# Designing a nanobody against an ArnR1-like winged helix-turn-helix protein

The target is an ArnR1-like winged helix-turn-helix domain-containing protein from a Candidatus Bathyarchaeota archaeon.

Target sequence: MAFERKFQLVKAVLLKLEKKPMRWTPLLKAMIQECGSPPRLYYTLKFLEKNGFAEKILIKDKPHWNITPKGRELLKALLFDAKN

Starting nanobody, numbered sequentially along the chain: QVQLQESGGGLVQAGGSLRLSCAASGRTVSDLLIGWFRQAPGKEREFVAAIVWSLGLTNYADSVKGRFTISRDNAKNTVYLQMNSLKPEDTAVYYCAALRIYGGSTYFDYWGQGTQVTVSS

Predicted complex (target, then binder):
């Protein structure tokens, strides 16, 4: 799955989640232009979850995707400054 | 500390191909983001491609997309840059660089010495 391995999509998802935990539908709406399809977003989120960068949490008994501390470290690195 | 050594540069005709290698040694390499940069005479250093070692996530500058491929060989602790369809404007010194993902750095702290790539018309 070559597309799911590009760090630009991972970076974009983590940037959304850095702001606040998000339910699936709002996250999909925010990401659809970048990810192109619901399955691509879903598999990106599962990749992040498997590696400990994102997690599902309950807010008022509804599941939300949330960035983890490890995910924040990854995001910081993906925002590297190419100038040095 | 991490030490980086580039190899594989040389003279190649336009339209040709070349593969650069970046051998990483020292402490654990699995938490590195490895990047290729290049600098032509009189120009600023520019980003070419990057890979997140442990995850295989890749990124490319627009000018090289579709022509260059970054990859890694875990057994050899080596990152490769396969350069196809080379153009005279790809002529530069190519540098391998690294930053550690965990520990908060946003700067490439480790740099190789560079390898010259010259593309003749």
């Amino acid at each position: 799955m070559a597309f799911e391995r590009k760090f630009q999509l991972v970076k974009a998802v983590l940037l959304k989640l850095e702001k606040k935990p998000m339910r699936w539908t709002p996250l999909l709406k925010a990401m659809i232009q970048e990810c192109g399809s619901p399955p691509r977003l879903y598999y990106t989120l599962k990749f992040l979850e498997k590696n400990g960068f994102a997690e599902k949490i309950l807010i008022k008994d509804k599941p939300h995707w949330n960035i983890t501390p490890k995910g924040r470290e990854l995001l910081k690195a993906l925002l590297f400054d190419a100038k040095n | 500390q991490v030490q980086l050594q580039e190899s594989g540069g040389g003279l190649v005709q336009a339209g040709g191909s070349l593969r650069l290698s970046c051998a990483a040694s020292g402490r654990t390499v699995s938490d590195l983001l490895i990047g290729w940069f290049r600098q032509a005479p009189g120009k600023e250093r520019e980003f070419v491609a990057a890979i997140v070692w442990s995850l295989g996530l890749t990124n490319y500058a627009d000018s090289v997309k579709g022509r260059f491929t970054i990859s890694r060989d875990n057994a050899k602790n080596t990152v490769y840059l396969q350069m196809n369809s080379l153009k005279p404007e790809d002529t530069a010194v190519y540098y391998c660089a690294a930053l550690r993902i965990y520990g908060g750095s946003t700067y490439f702290d480790y740099w190789g010495q560079g390898t010259q790539v010259t593309v003749s018309s």

All structures and binding effects here come from computer predictions of the complex, not from measurements.

## 1. G56F

What happens when Gly56 in the binder's CDR2 becomes phenylalanine?

Prediction: Computed binding is essentially unchanged. Glycine only grazes the target's Arg5, and the much larger ring does no more. The starting nanobody remains the working design.

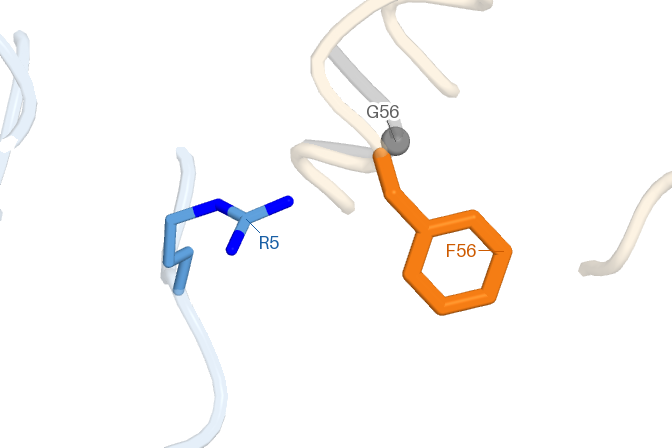
G56F beside target Arg5, with the old side chain gray, the new one orange and target residues blue. These views use one predicted model apiece and draw its polar contacts as dashes; the text goes by what most predictions agree on, which may be fewer bonds.

## 2. G103L

How does leucine fare in place of Gly103 in CDR3?

Prediction: Computed binding holds level. The backbone hydrogen bonds from Gly103 to target Glu73 and from Gly104 to target Lys76 disappear, and leucine finds no lasting partner. The binder's Tyr107 gains contact with target Asp81, which may compensate. Gly103 stays.

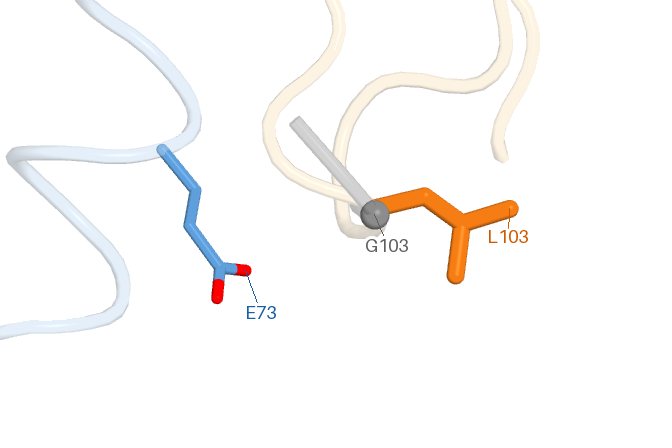
G103L with target Glu73.

## 3. Y102S

What follows from shrinking CDR3's Tyr102 to serine?

Prediction: Computed binding goes up. Tyrosine lies against target Phe53, Lys70 and Glu73, whereas serine just brushes Glu73. Elsewhere the binder's Leu33 gains target Ala77 and Ile101 gains Glu73, although Leu99 loses target Phe80. Removing the ring may let its neighbors settle more favorably. Y102S enters the working design.

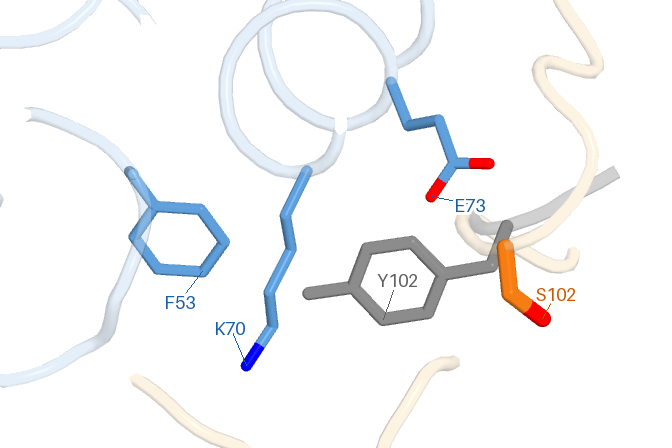
Y102S with target Phe53, Lys70 and Glu73.

## 4. L99F

What does phenylalanine do at Leu99 in CDR3?

Prediction: Computed binding goes down sharply, and the variant cannot be placed reliably on the target. Leucine rests on Ala77 in a target helix. A broad, rigid ring probably needs more room than that tiny side chain's surroundings allow. Leu99 is retained.

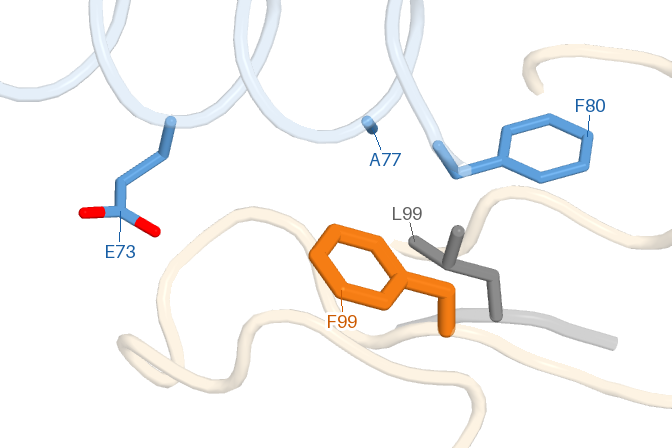
L99F with target Glu73, Ala77 and Phe80.

## 5. T106I

How does the design respond when CDR3's Thr106 becomes isoleucine?

Prediction: Computed binding goes far down, leaving no trustworthy model of the complex. Threonine sits against target Lys76 and makes a backbone-to-backbone hydrogen bond with target Asp81. Isoleucine branches similarly but is larger and lacks the hydroxyl, so it may disturb this close approach of the two chains. Thr106 stays.

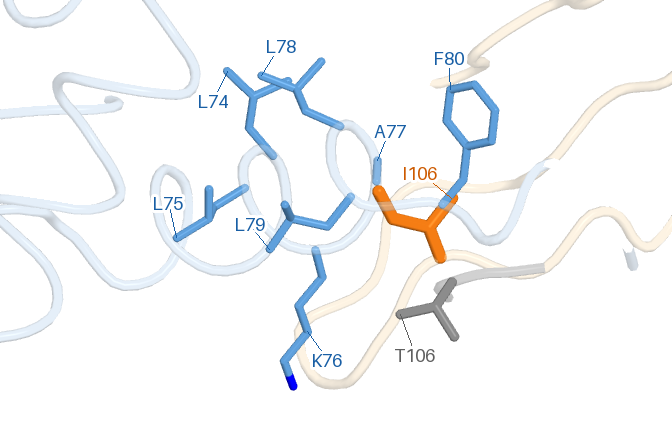
T106I laid onto the earlier design's pose, beside the target stretch from Leu74 to Phe80.

## 6. S102N

What if the binder's Ser102 becomes asparagine?

Prediction: Computed binding goes down. Both side chains skim target Glu73, so the contacts do not explain the loss. Together with the tyrosine result, it suggests a preference for a small residue. The working design keeps serine.

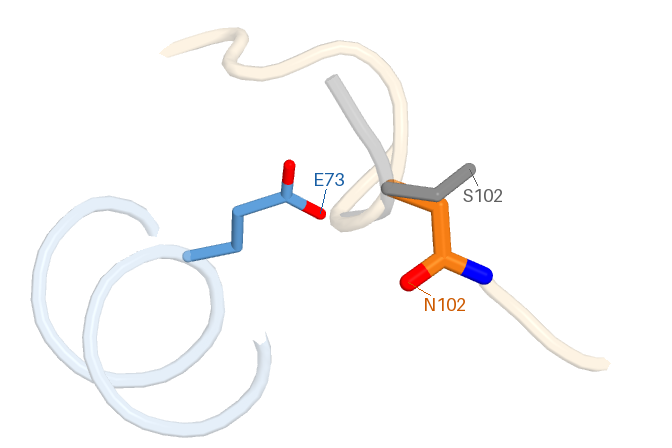
S102N with target Glu73.

## 7. L33Y

What is the effect of tyrosine at Leu33 in CDR1?

Prediction: Computed binding goes down steeply, and the docking arrangement becomes uncertain. Leucine nestles against target Ala77 and Phe80, a nonpolar patch where a helix gives way to a loop. Tyrosine's ring may be too bulky there, and its hydroxyl may lack a partner. The replacement is dropped.

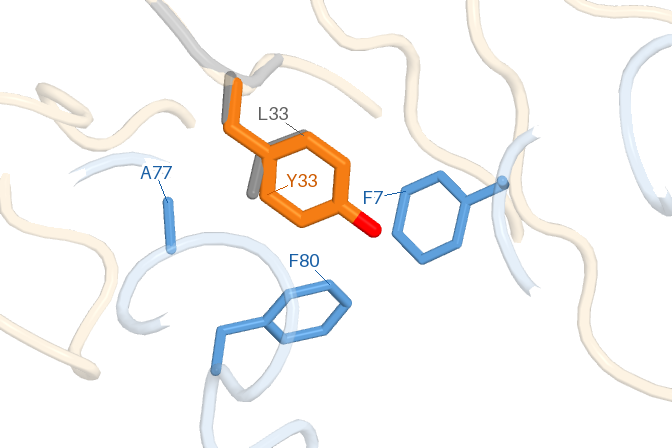
L33Y laid onto the earlier design's pose, with target Phe7, Ala77 and Phe80.

## 8. G56I

How does isoleucine compare with Gly56 in CDR2?

Prediction: With isoleucine, computed binding goes down. Glycine now lies at the fringe of target Phe3, while isoleucine makes no consistent target contact. Since phenylalanine was tolerated earlier, size alone is an unlikely cause. Branching next to the backbone may suit this loop poorly. Gly56 remains.

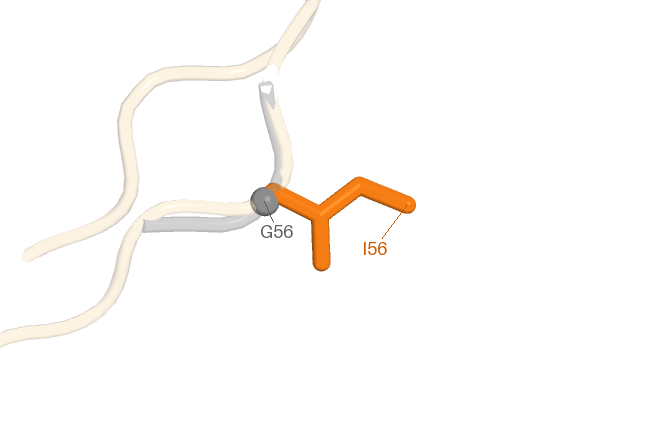
G56I, with no target residue near enough to be drawn.

## 9. L55S + L57I + S102A

What happens when CDR2's Leu55 and Leu57 become serine and isoleucine, while CDR3's Ser102 becomes alanine?

Prediction: Computed binding goes down heavily, with no dependable placement for the variant. In the working design, Leu55 lies on target Phe47, Asn51 and Phe53, and Leu57 on target Lys6, Phe7, Val10 and Phe47. Ser102 only grazes target Glu73.

Shrinking one leucine and reshaping the other plausibly spoils the fit to this largely hydrophobic surface, but no replacement can be blamed individually. None is kept.

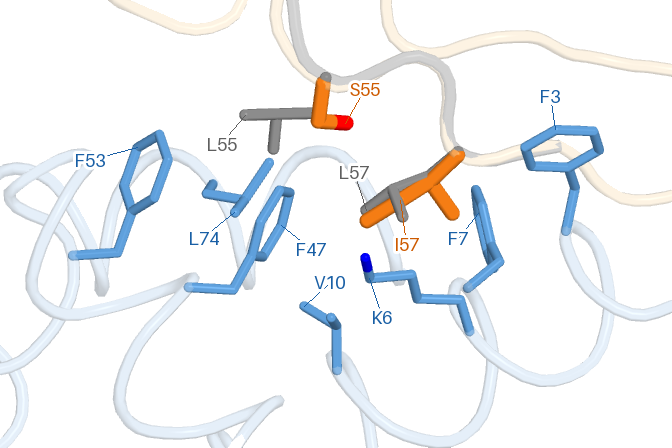
L55S + L57I laid onto the earlier design's pose, with target residues including Phe7, Val10, Phe47 and Phe53.

## 10. L33M

What does methionine do in place of the binder's Leu33?

Prediction: Computed binding goes up. Methionine touches the same target residues, Ala77 and Phe80, so the list of partners does not account for the gain. Its unbranched, flexible chain may follow this surface better than leucine's fork or tyrosine's ring. L33M is carried forward.

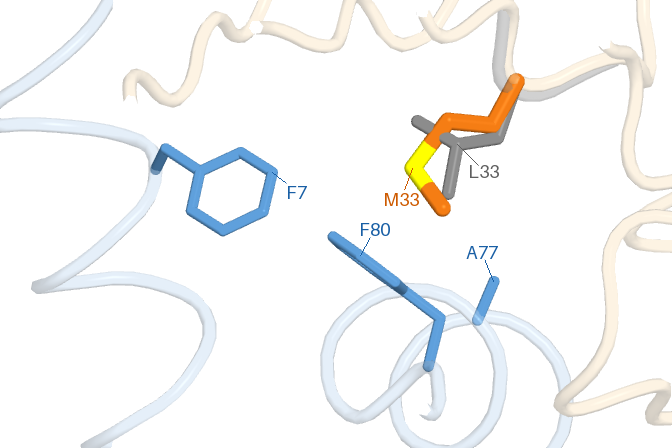
L33M with target Phe7, Ala77 and Phe80.

## 11. L99R + Y107S + F108Y

How does CDR3 fare with arginine at 99, serine at 107 and tyrosine at 108?

Prediction: Computed binding goes down by a wide margin. Arg99 still reaches target Ala77, but position 107 lets go of target Asp81 and Asn84, and position 108 leaves target Phe80. The binder's Thr106 loses its contact with Lys76 and its backbone bond to Asp81, and Gly103 loses its bond to Glu73.

Much of the loop seems to loosen, perhaps because polar groups intrude on nonpolar packing. The replacements' separate effects are unknown, and all are discarded.

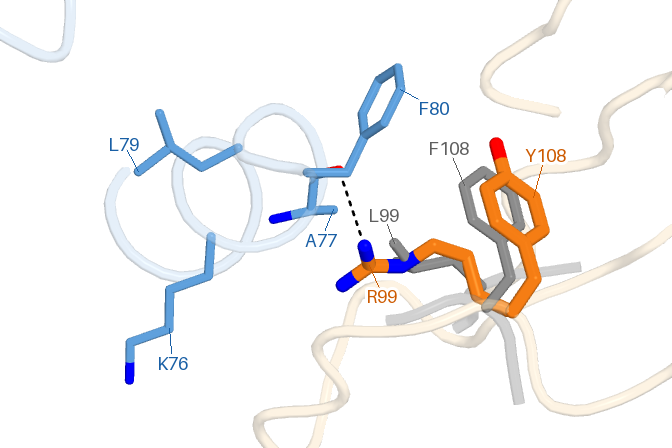
L99R + F108Y with target Lys76, Ala77, Leu79 and Phe80.

## 12. Y107K

What if CDR3's Tyr107 becomes lysine?

Prediction: Computed binding stays about the same. Tyrosine leans on Asp81 and Asn84 in the target's terminal loop, while lysine only brushes Asn84. The ring's contacts appear dispensable, but the working design keeps Tyr107.

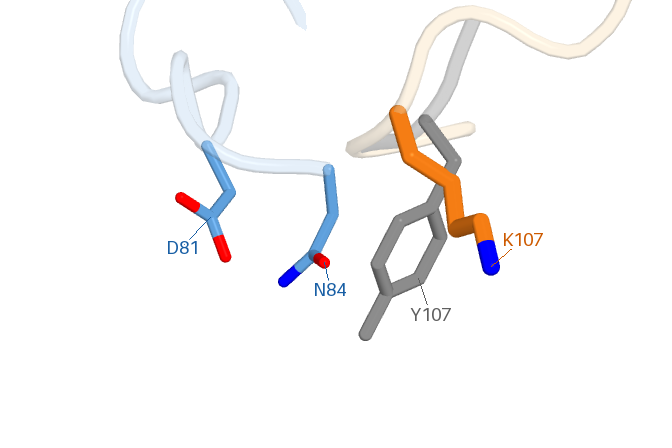
Y107K with target Asp81 and Asn84.

## 13. S102Y

What comes of returning the binder's Ser102 to tyrosine, now with Met33 present?

Prediction: Computed binding goes down. Tyrosine presses on target Glu73 more than serine does, but the binder's Ile101 loses its own contact with Glu73. This mirrors variant 3 and suggests that a large residue at 102 hinders its neighbor. Serine stays.

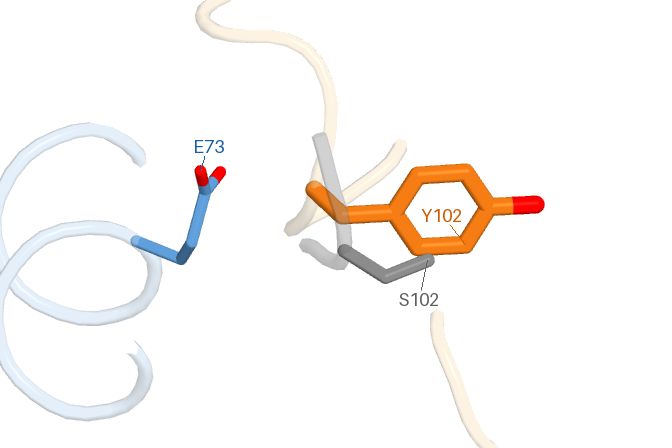
S102Y with target Glu73.

## 14. I101Y

How does tyrosine perform at Ile101 in CDR3?

Prediction: There is a large downward move in computed binding. Tyrosine keeps isoleucine's target partners, Glu73, Leu74 and Ala77, and adds Phe53. However, the binder's Leu55 loses Leu74, and Thr106 loses its backbone bond to target Asp81. The ring may gain its extra reach by displacing other parts of the interface. Ile101 is retained.

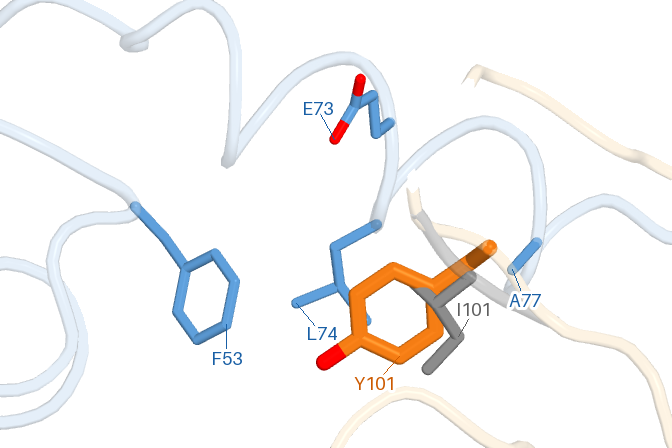
I101Y with target Phe53, Glu73, Leu74 and Ala77.

## 15. T58M + S105T + Y107K

What results from methionine at 58 in CDR2, together with threonine at 105 and lysine at 107 in CDR3?

Prediction: Computed binding goes up. Thr58's hydrogen bond to the backbone of target Glu4 gives way to nonpolar contact between Met58 and target Phe3. Thr105, like serine, only skims target Lys76 and Ala77, and Lys107 touches target Asp81 and Asn84 more lightly than tyrosine.

The binder gains backbone hydrogen bonds from Gly104 to Lys76 and from Phe108 to Asn84, while Ile101 loses Ala77 and Gly103 loses its bond to Glu73. Y107K alone made little difference, so the gain probably involves the other replacements, whose shares cannot be separated. All three join the working design.

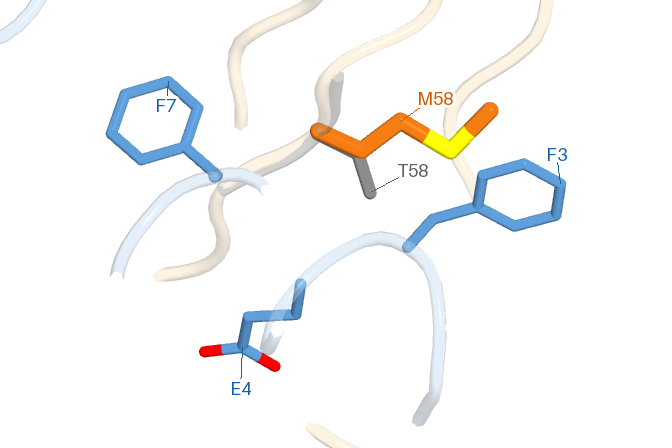
T58M with target Phe3, Glu4 and Phe7.

## 16. L99I

What happens when the binder's Leu99 becomes isoleucine?

Prediction: Computed binding hardly moves. Both isomers rest on target Ala77. Given the phenylalanine result, this site seems to accept a shifted branch more readily than an aromatic ring. Leu99 stays.

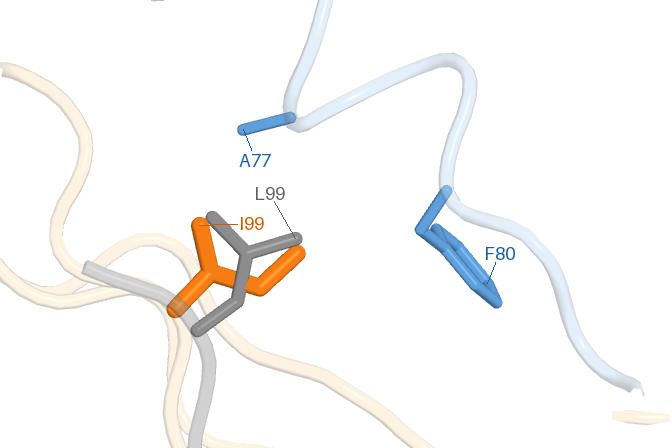
L99I with target Ala77 and Phe80.

## 17. G103S

What does serine do at Gly103 in CDR3?

Prediction: No clear change appears in computed binding. In this working design, neither residue keeps up a contact with the target. As with leucine earlier, a side chain here seems to offer little. Glycine is kept.

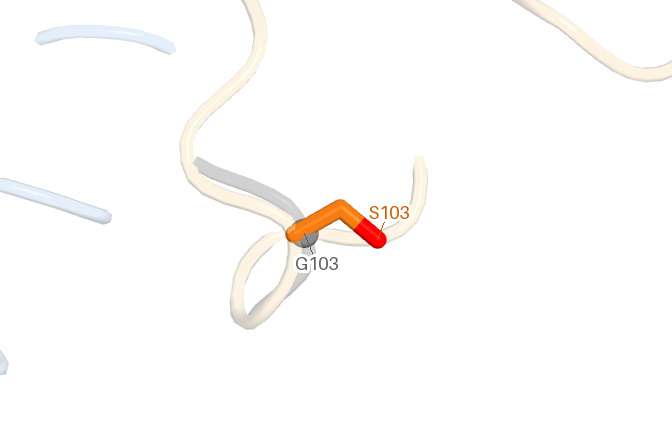
G103S, with no target residue close enough to appear.

## 18. M33L

How does the design respond when the binder's Met33 returns to leucine?

Prediction: Computed binding goes down. Leucine still meets target Ala77 and Phe80, and the binder even adds contacts: Ile101 with Ala77, Thr106 with Phe80 and Lys107 with Asn84. These do not explain the loss, but the preference for methionine agrees with variant 10. Met33 remains.

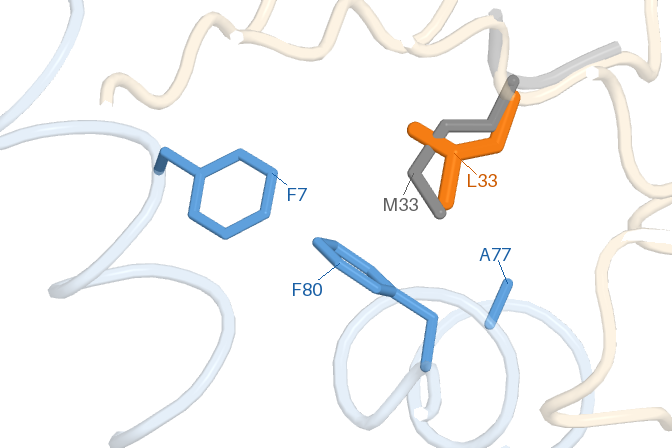
M33L with target Phe7, Ala77 and Phe80.

## The final design

The best design overall is variant 15, which carries L33M + T58M + Y102S + S105T + Y107K. Its computed binding is far above that of the starting nanobody, and its interface is predicted with confidence.

Final sequence: QVQLQESGGGLVQAGGSLRLSCAASGRTVSDLMIGWFRQAPGKEREFVAAIVWSLGLMNYADSVKGRFTISRDNAKNTVYLQMNSLKPEDTAVYYCAALRISGGTTKFDYWGQGTQVTVSS

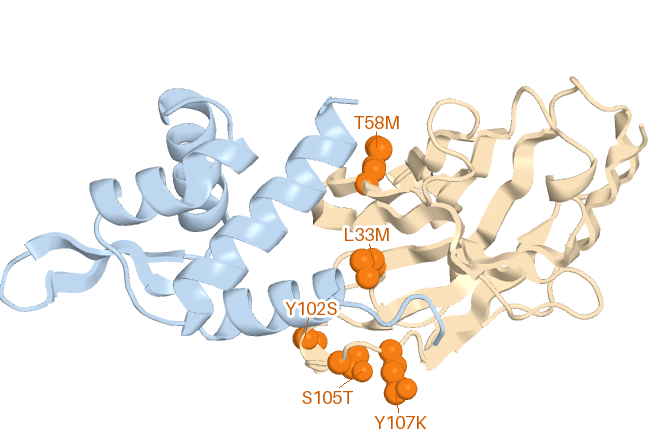
The final complex, with the target pale blue, the binder pale orange and side chains that differ from the start as orange spheres.

## What this target wants from a binder

The predictions favor medium-sized nonpolar side chains against the target's Leu74, Ala77 and Phe80. On the binder, that means methionine at 33, leucine or isoleucine at 99, and isoleucine at 101. Aromatic replacements at each of these positions send computed binding far down. The binder's Phe47 and Phe108 also cover Phe80.

CDR2 holds the other hydrophobic surface, with Leu55 on target Phe47, Phe53 and Leu74, Leu57 on Phe7 and Val10, and Met58 on Phe3. The predictions favor keeping these, although they were only changed in combinations.

Polar contacts complete the modelled interface. CDR3 bonds through its backbone to target Lys76, Asp81 and Asn84, and Asn59 hydrogen-bonds to target Gln8. The framework's Glu44 and Lys65, never varied, form salt bridges with target Lys83 and Glu4.

The predictions also favor a small serine at binder position 102 and threonine at 106, and argue against isoleucine at 56 or 106. Positions 103 and 107 tolerate the single replacements tried. Added bulk is best avoided where it crowds a neighbor or disturbs Thr106's backbone bond, even if it touches more of the target.